Scientist: The target is a conserved domain protein from Ruminococcus, possibly just one domain of it: MREINWAEPFDKPLSGAAKGVLATMMCLPESDYLTAEELYSRFKADPPMVIDDAIAELMSEDKQFLICVNGRYAVNKMKLLEINTI

The starting design is an 84-residue minibinder: MSKAEKTRKKIIKLLEKSIEAAKKTDSLAELHGDALSLLGFVNGLDEEDKDYLYDAAEELAEMESPDEIRKQMKAVLKYLKSRL

Here is the predicted structure of the unmutated complex.
């Protein structure tokens, strides 16, 4: 099995908020396919605009760490290979 | 020194910087980013340390209190230093 490369997204220039959104979703696999409102609720101390900007950054053409399917956001697994931790 | 020991020391340095940055913000997204970025280096750790860090990260990702997050970051730092 190929090892997920946690270093790849965090070696790239990402804002702190973008790193937080991505890392949180990567840590909580059952949180895949979240609506924008569900993301806002996980980051209640942040204005929704901060979360929207983070999502847009993660979905930018040169990053593509996040995808949106039918209004739900998920980690782009084709960009990130998962390796089970033991 | 072993790969795991080098990795622990690297994560300790990163986490110390992240803890200082965490004092400057109450943004949950930024705090999560500061804390969870250490996961970029976990593949170099032994399995015991990986298990600890993934569990701590999973707890941290559910936290909605900046003070809780800062406290968790310090707990992780203390754990890693005890492993040196």
């Amino acid at each position: 099995m190929r090892e997920i490369n946690w270093a790849e997204p965090f070696d790239k220039p990402l804002s702190g908020a973008a790193k937080g959104v991505l890392a949180t979703m990567m840590c909580l696999p059952e949180s895949d396919y979240l609506t924008a409102e569900e993301l806002y609720s996980r980051f209640k101390a942040d204005p929704p605009m901060v979360i929207d900007d983070a999502i847009a950054e993660l979905m930018s053409e040169d990053k593509q760490f996040l995808i949106c399917v039918n209004g739900r956001y998920a980690v782009n697994k084709m960009k990130l290979l998962e390796i089970n931790t033991i | 020194m072993s790969k795991a020991e080098k990795t622990r020391k690297k994560i300790i340095k990163l986490l110390e910087k992240s803890i200082e940055a965490a004092k400057k913000t109450d943004s949950l997204a930024e705090l999560h980013g500061d804390a969870l970025s250490l996961l970029g280096f976990v593949n170099g750790l032994d399995e015991e340390d990986k298990d600890y860090l993934y569990d701590a990260a999973e707890e941290l990702a559910e936290m909605e209190s900046p003070d809780e997050i800062r406290k968790q970051m310090k707990a992780v730092l203390k754990y890693l230093k005890s492993r040196l």

Where does it sit?

Colleague: Its second and third helices face the target's helical residues, including Trp6, Phe10 and Ala17 to Cys27, and a loop spanning Phe43 to Asp46. Every structure and outcome here is computed, with no binding measurements behind it.

Scientist: What about changing binder Gly33 to His and Leu36 to Ile? Gly33 grazes target Gly16, Lys19 and Gly20, while Leu36 rests on Ala23 and Cys27.

Colleague: That scores far below the start. No reliable pose emerges, and the two effects cannot be separated.

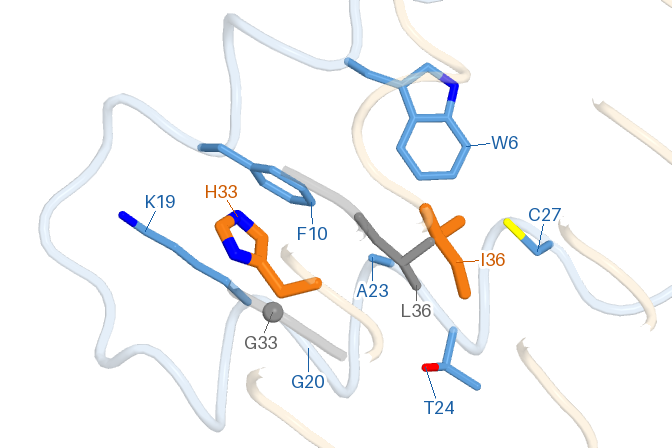
Gly33 to His and Leu36 to Ile near target Lys19, Gly20 and Ala23, with old side chains gray, new ones orange and target residues blue. Here and below, any dashes link polar atoms that lie close in one sampled model; only those that persist from model to model count as bonds in the text.

Scientist: And Ala29 to Lys? The alanine lies against target Ala17 and Phe43, its backbone hydrogen-bonded to Asp46.

Colleague: A large loss of affinity is expected. The placement becomes uncertain, probably because this snug spot cannot house a long, charged side chain.

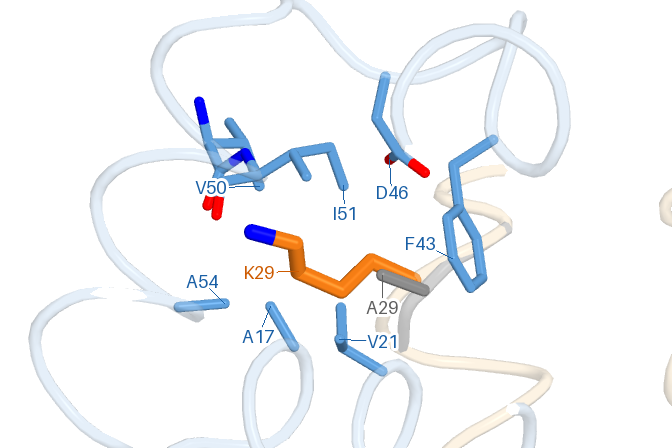
Ala29 to Lys, overlaid on the earlier pose, near target Ala17, Phe43 and Asp46.

Scientist: Binder Ser27 also hydrogen-bonds to target Asp46. What does Ser27 to Ala do?

Colleague: It is inferior by the score. Alanine lacks the hydroxyl for that bond, and binder Leu28, Leu36 and Ala61 each lose a contact, suggesting that serine steadies the wider interface.

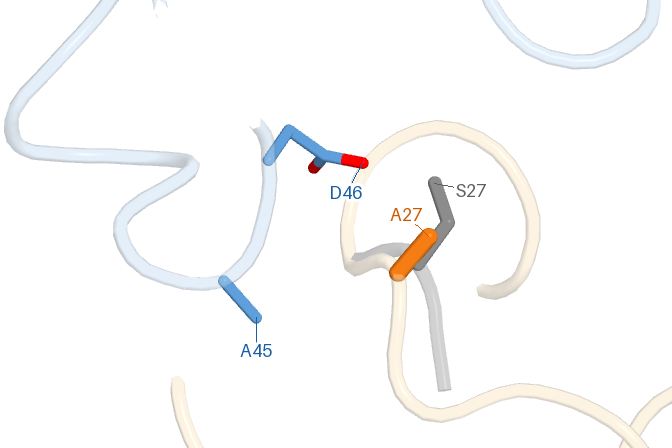
Ser27 to Ala beside target Ala45 and Asp46.

Scientist: Take Glu30 to Pro with Ala61 to Val. Glu30 skims target Gly16 and Ala17; Ala61 meets Thr24 and Leu28.

Colleague: The variant falls far below the start in score, with no dependable pose. Proline might disturb the helix, or valine might crowd the target.

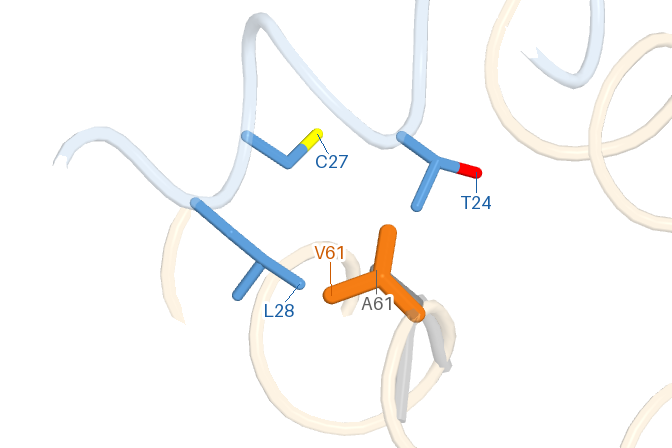
Ala61 to Val, overlaid on the earlier pose, near target Thr24, Cys27 and Leu28.

Scientist: How about Ser27 to Asp and Leu36 to Val, at the contacts with target Asp46 and with Ala23 and Cys27?

Colleague: They are expected to reduce affinity sharply, and the pose is again uncertain. Aspartate could repel Asp46, while valine is shorter and less suited to a helix. Either may matter.

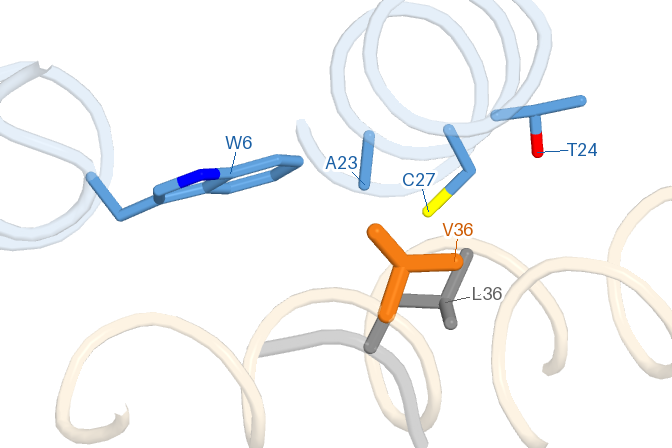
Leu36 to Val, overlaid on the earlier pose, near target Ala23 and Cys27.

Scientist: Binder Gly40 hardly reaches target Trp6, Ala7 and Phe10. What about Gly40 to Arg?

Colleague: It scores above the start and becomes the best design so far. Arginine lies against Phe10 and forms a salt bridge with target Asp11, apparently filling unused space.

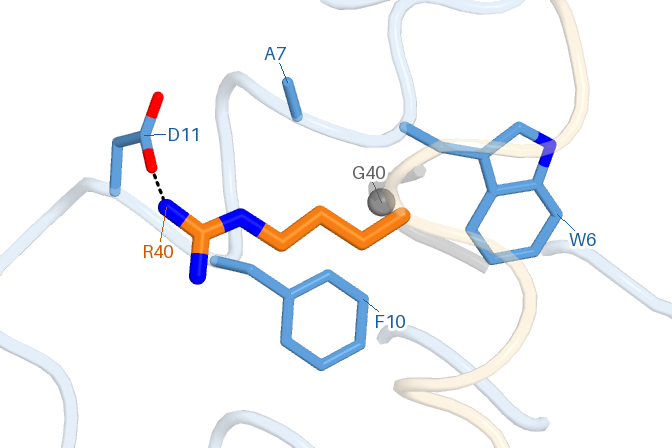
Gly40 to Arg near target Phe10 and Asp11.

Scientist: Then Arg40 to Tyr, at that same contact with Phe10 and Asp11?

Colleague: The score is about level, so arginine stays. Tyrosine keeps the Phe10 contact without the salt bridge, suggesting that covering the ring matters more than charge.

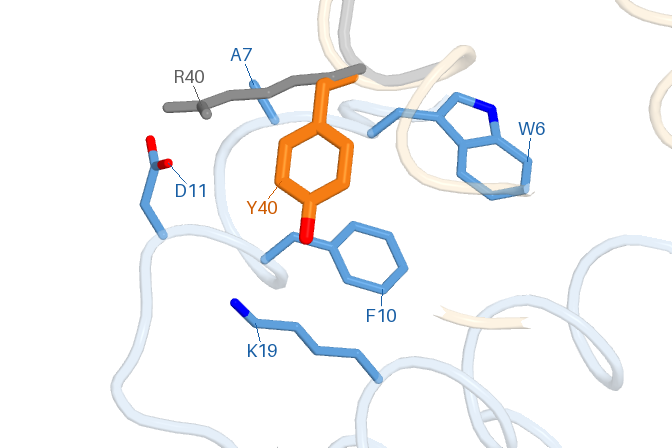
Arg40 to Tyr near target Phe10 and Asp11.

Scientist: What about Gly33 to Ala alone? The glycine only brushes target Phe10, Gly16, Lys19 and Gly20.

Colleague: Predicted affinity is essentially unchanged, and it isn't kept. The methyl group reaches Lys19 but perhaps covers too little to count.

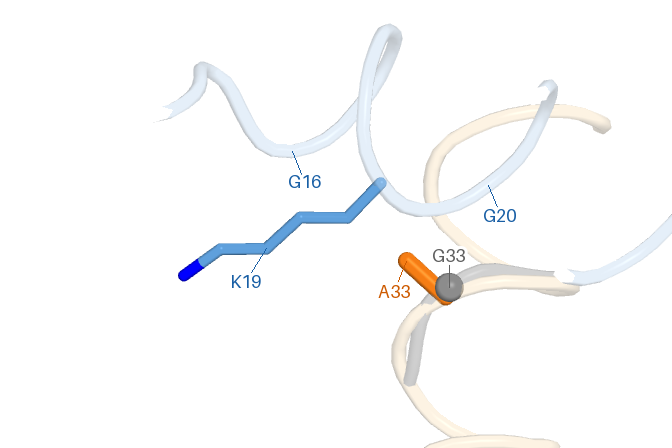
Gly33 to Ala near target Gly16, Lys19 and Gly20.

Scientist: And Ala29 to Asp, where alanine nestles against target Ala17 and Phe43?

Colleague: It is far inferior by the score, with no trustworthy pose. Both charges fare badly here, which suggests a need for something small and nonpolar.

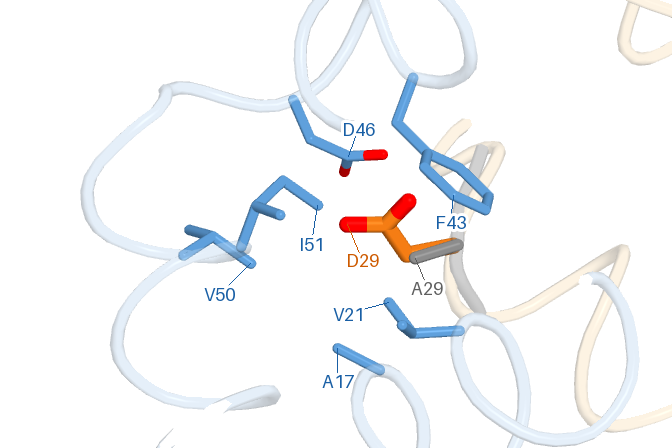
Ala29 to Asp, overlaid on the earlier pose, near target Ala17, Phe43 and Asp46.

Scientist: Consider Leu36 to Phe with Leu39 to Phe. Leu36 now touches target Ala23, Thr24 and Cys27, and Leu39 touches Trp6.

Colleague: The pair scores below the best design so far. Phe36 extends to Trp6 and Phe10, and Phe39 stays on Trp6, but binder His32 loses its hydrogen bond to target Thr24. The added bulk may shift the helix.

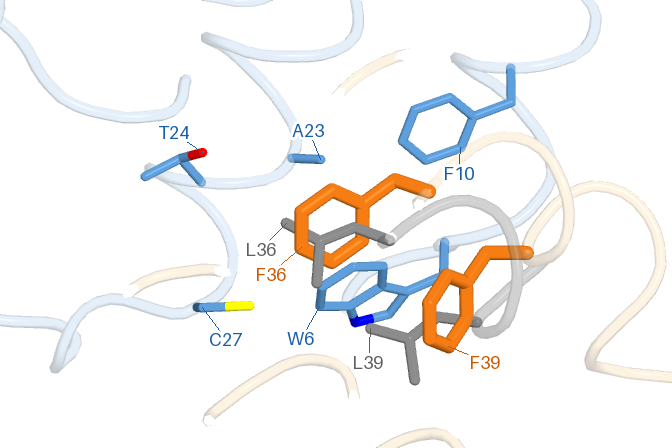
Leu36 to Phe and Leu39 to Phe near target Trp6, Phe10 and Ala23.

Scientist: What of Leu36 to Met, at that same patch, with Val42 to Leu? Val42 leans on target Trp6.

Colleague: Expect a steep reduction in affinity. Met36 keeps Ala23 and Cys27, but Leu42 has no lasting contact, and binder His32 and Asn43 lose hydrogen bonds. A poorer fit at either position could be responsible.

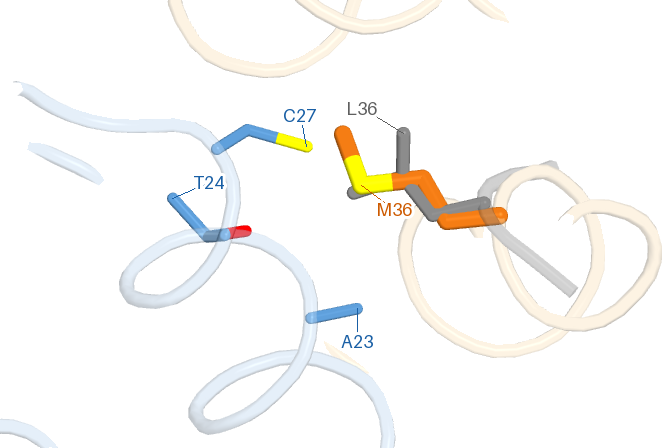
Leu36 to Met near target Ala23, Thr24 and Cys27.

Scientist: And His32 to Lys with Gly33 to Tyr? His32 touches target Gly20 and Phe43 and bonds to Thr24, while Gly33 makes only glancing contact.

Colleague: This variant is superior by the score, and both replacements carry forward. Lys32 rests on Thr24, Tyr33 covers target Phe10 and Lys19, and binder Asp51 gains a salt bridge to target Arg2. The ring plausibly fills a gap, though neither replacement earns credit alone.

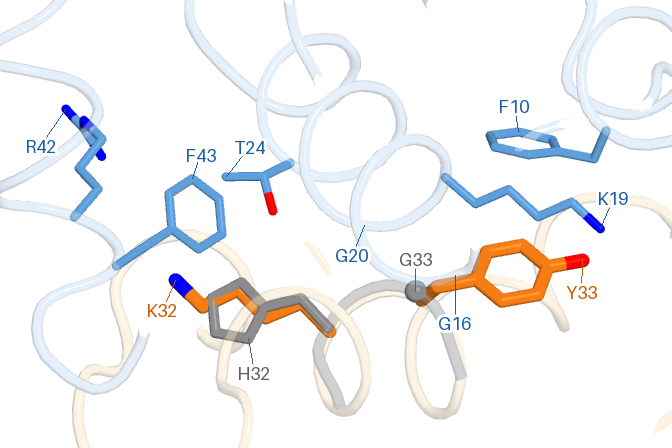
His32 to Lys and Gly33 to Tyr near target Phe10, Lys19 and Thr24.

Scientist: Binder Ala57 scarcely meets target Met1 and Cys27. How does Ala57 to Phe fare?

Colleague: It is expected to reduce affinity. The ring only grazes Cys27, and binder Tyr54 loses Met1. New salt bridges to target Arg2 appear too, so the contacts don't clearly explain the drop.

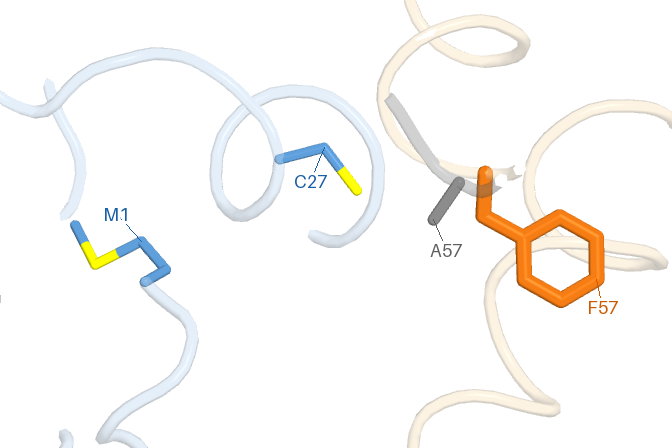
Ala57 to Phe near target Met1 and Cys27.

Scientist: What about Leu39 to Phe by itself, where leucine contacts target Trp6?

Colleague: That is expected to enhance affinity, giving a new best design so far. Phe39 stays on Trp6, while binder Lys32 gains target Gly20 and Tyr33 gains Gly16. Two aromatic rings may fit together better. This casts suspicion on Phe36 in the earlier pair, although the background has changed.

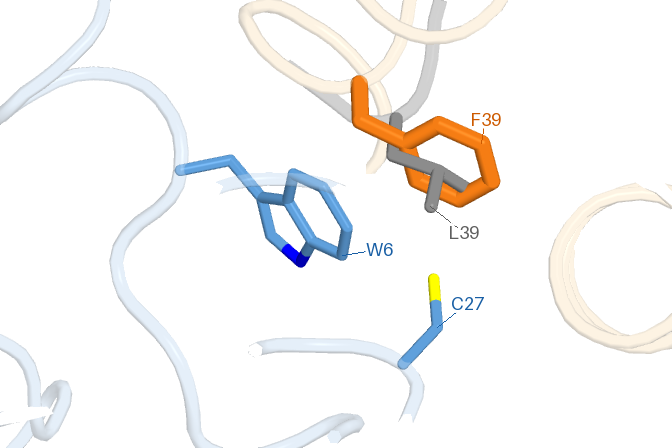
Leu39 to Phe near target Trp6 and Cys27.

Scientist: Now Glu30 to Asn and Glu64 to Gln? Glu30 touches target Ala17, and Glu64 forms a salt bridge with Lys44.

Colleague: Together they score far below the best design so far. Asn30 moves to target Gly16, Gln64 meets Ser41 and Arg42, and binder Phe39 loses Trp6. The helix seems to sit differently.

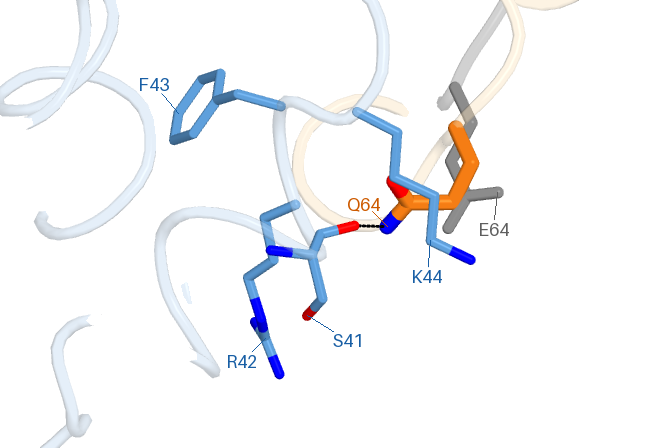
Glu64 to Gln near target Ser41, Arg42 and Lys44.

Scientist: And Leu36 to Phe with Glu64 to Gln, at the contacts with target Ala23 and Lys44?

Colleague: By the score, that is inferior. Gln64 rests on target Arg42. Phe36 again spreads onto Trp6 and Phe10, while binder Tyr33 loses Phe10, so the rings may compete for space.

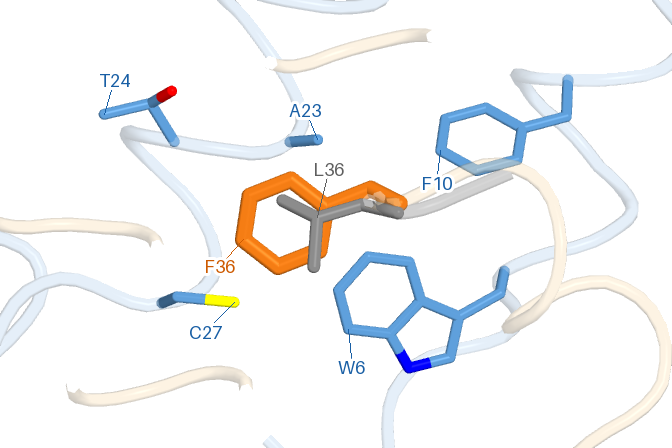
Leu36 to Phe near target Trp6, Phe10 and Ala23.

Scientist: What does Glu64 to Gln do alone, given the salt bridge to target Lys44?

Colleague: It scores about the same, so glutamate stays. Glutamine hydrogen-bonds to the backbone of target Ser41, Arg42 and Lys44, perhaps offsetting the lost bridge. That points to Asn30 and Phe36 as the likelier causes of the previous two drops.

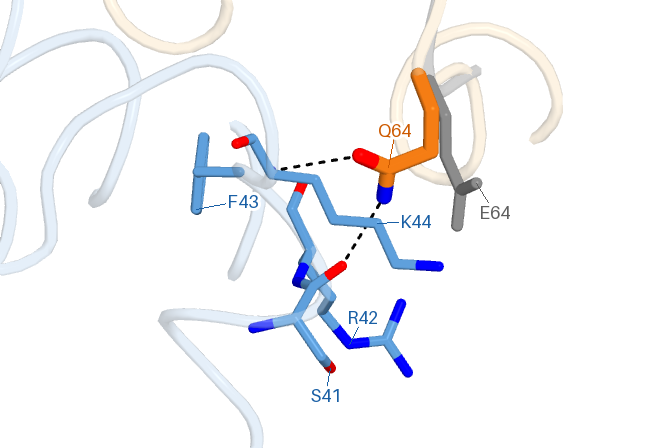
Glu64 to Gln beside target Ser41, Arg42 and Lys44.

Scientist: Which design is best overall?

Colleague: The one carrying Gly40 to Arg, His32 to Lys, Gly33 to Tyr and Leu39 to Phe. It scores far above the start, with a confidently predicted interface: MSKAEKTRKKIIKLLEKSIEAAKKTDSLAELKYDALSLFRFVNGLDEEDKDYLYDAAEELAEMESPDEIRKQMKAVLKYLKSRL

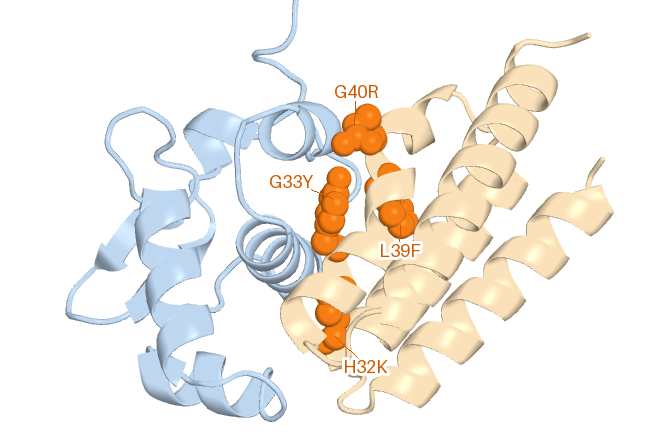
The final complex, with the target pale blue, the binder pale orange and the changed side chains as orange spheres.

Scientist: So what does this target want from a binder?

Colleague: The predictions favor an anchor on target Asp46, made by binder Ser27 and the backbones of Leu28 and Ala29, with position 29 small and nonpolar. They favor large side chains over the target's aromatic patch: Phe39 on Trp6, Arg or Tyr at 40 on Phe10, and Tyr33, together with Lys32, along the helix bearing Lys19 and Gly20. At the edges, binder Glu47, Asp51 and Glu62 pair with target arginines, and position 64 accepts Glu or Gln.

They also favor keeping binder Leu36 and Glu30, since every variant altering either scores lower, though always alongside another replacement. Avoid charge at 29, losing the hydroxyl at 27, and a bulky ring at 57.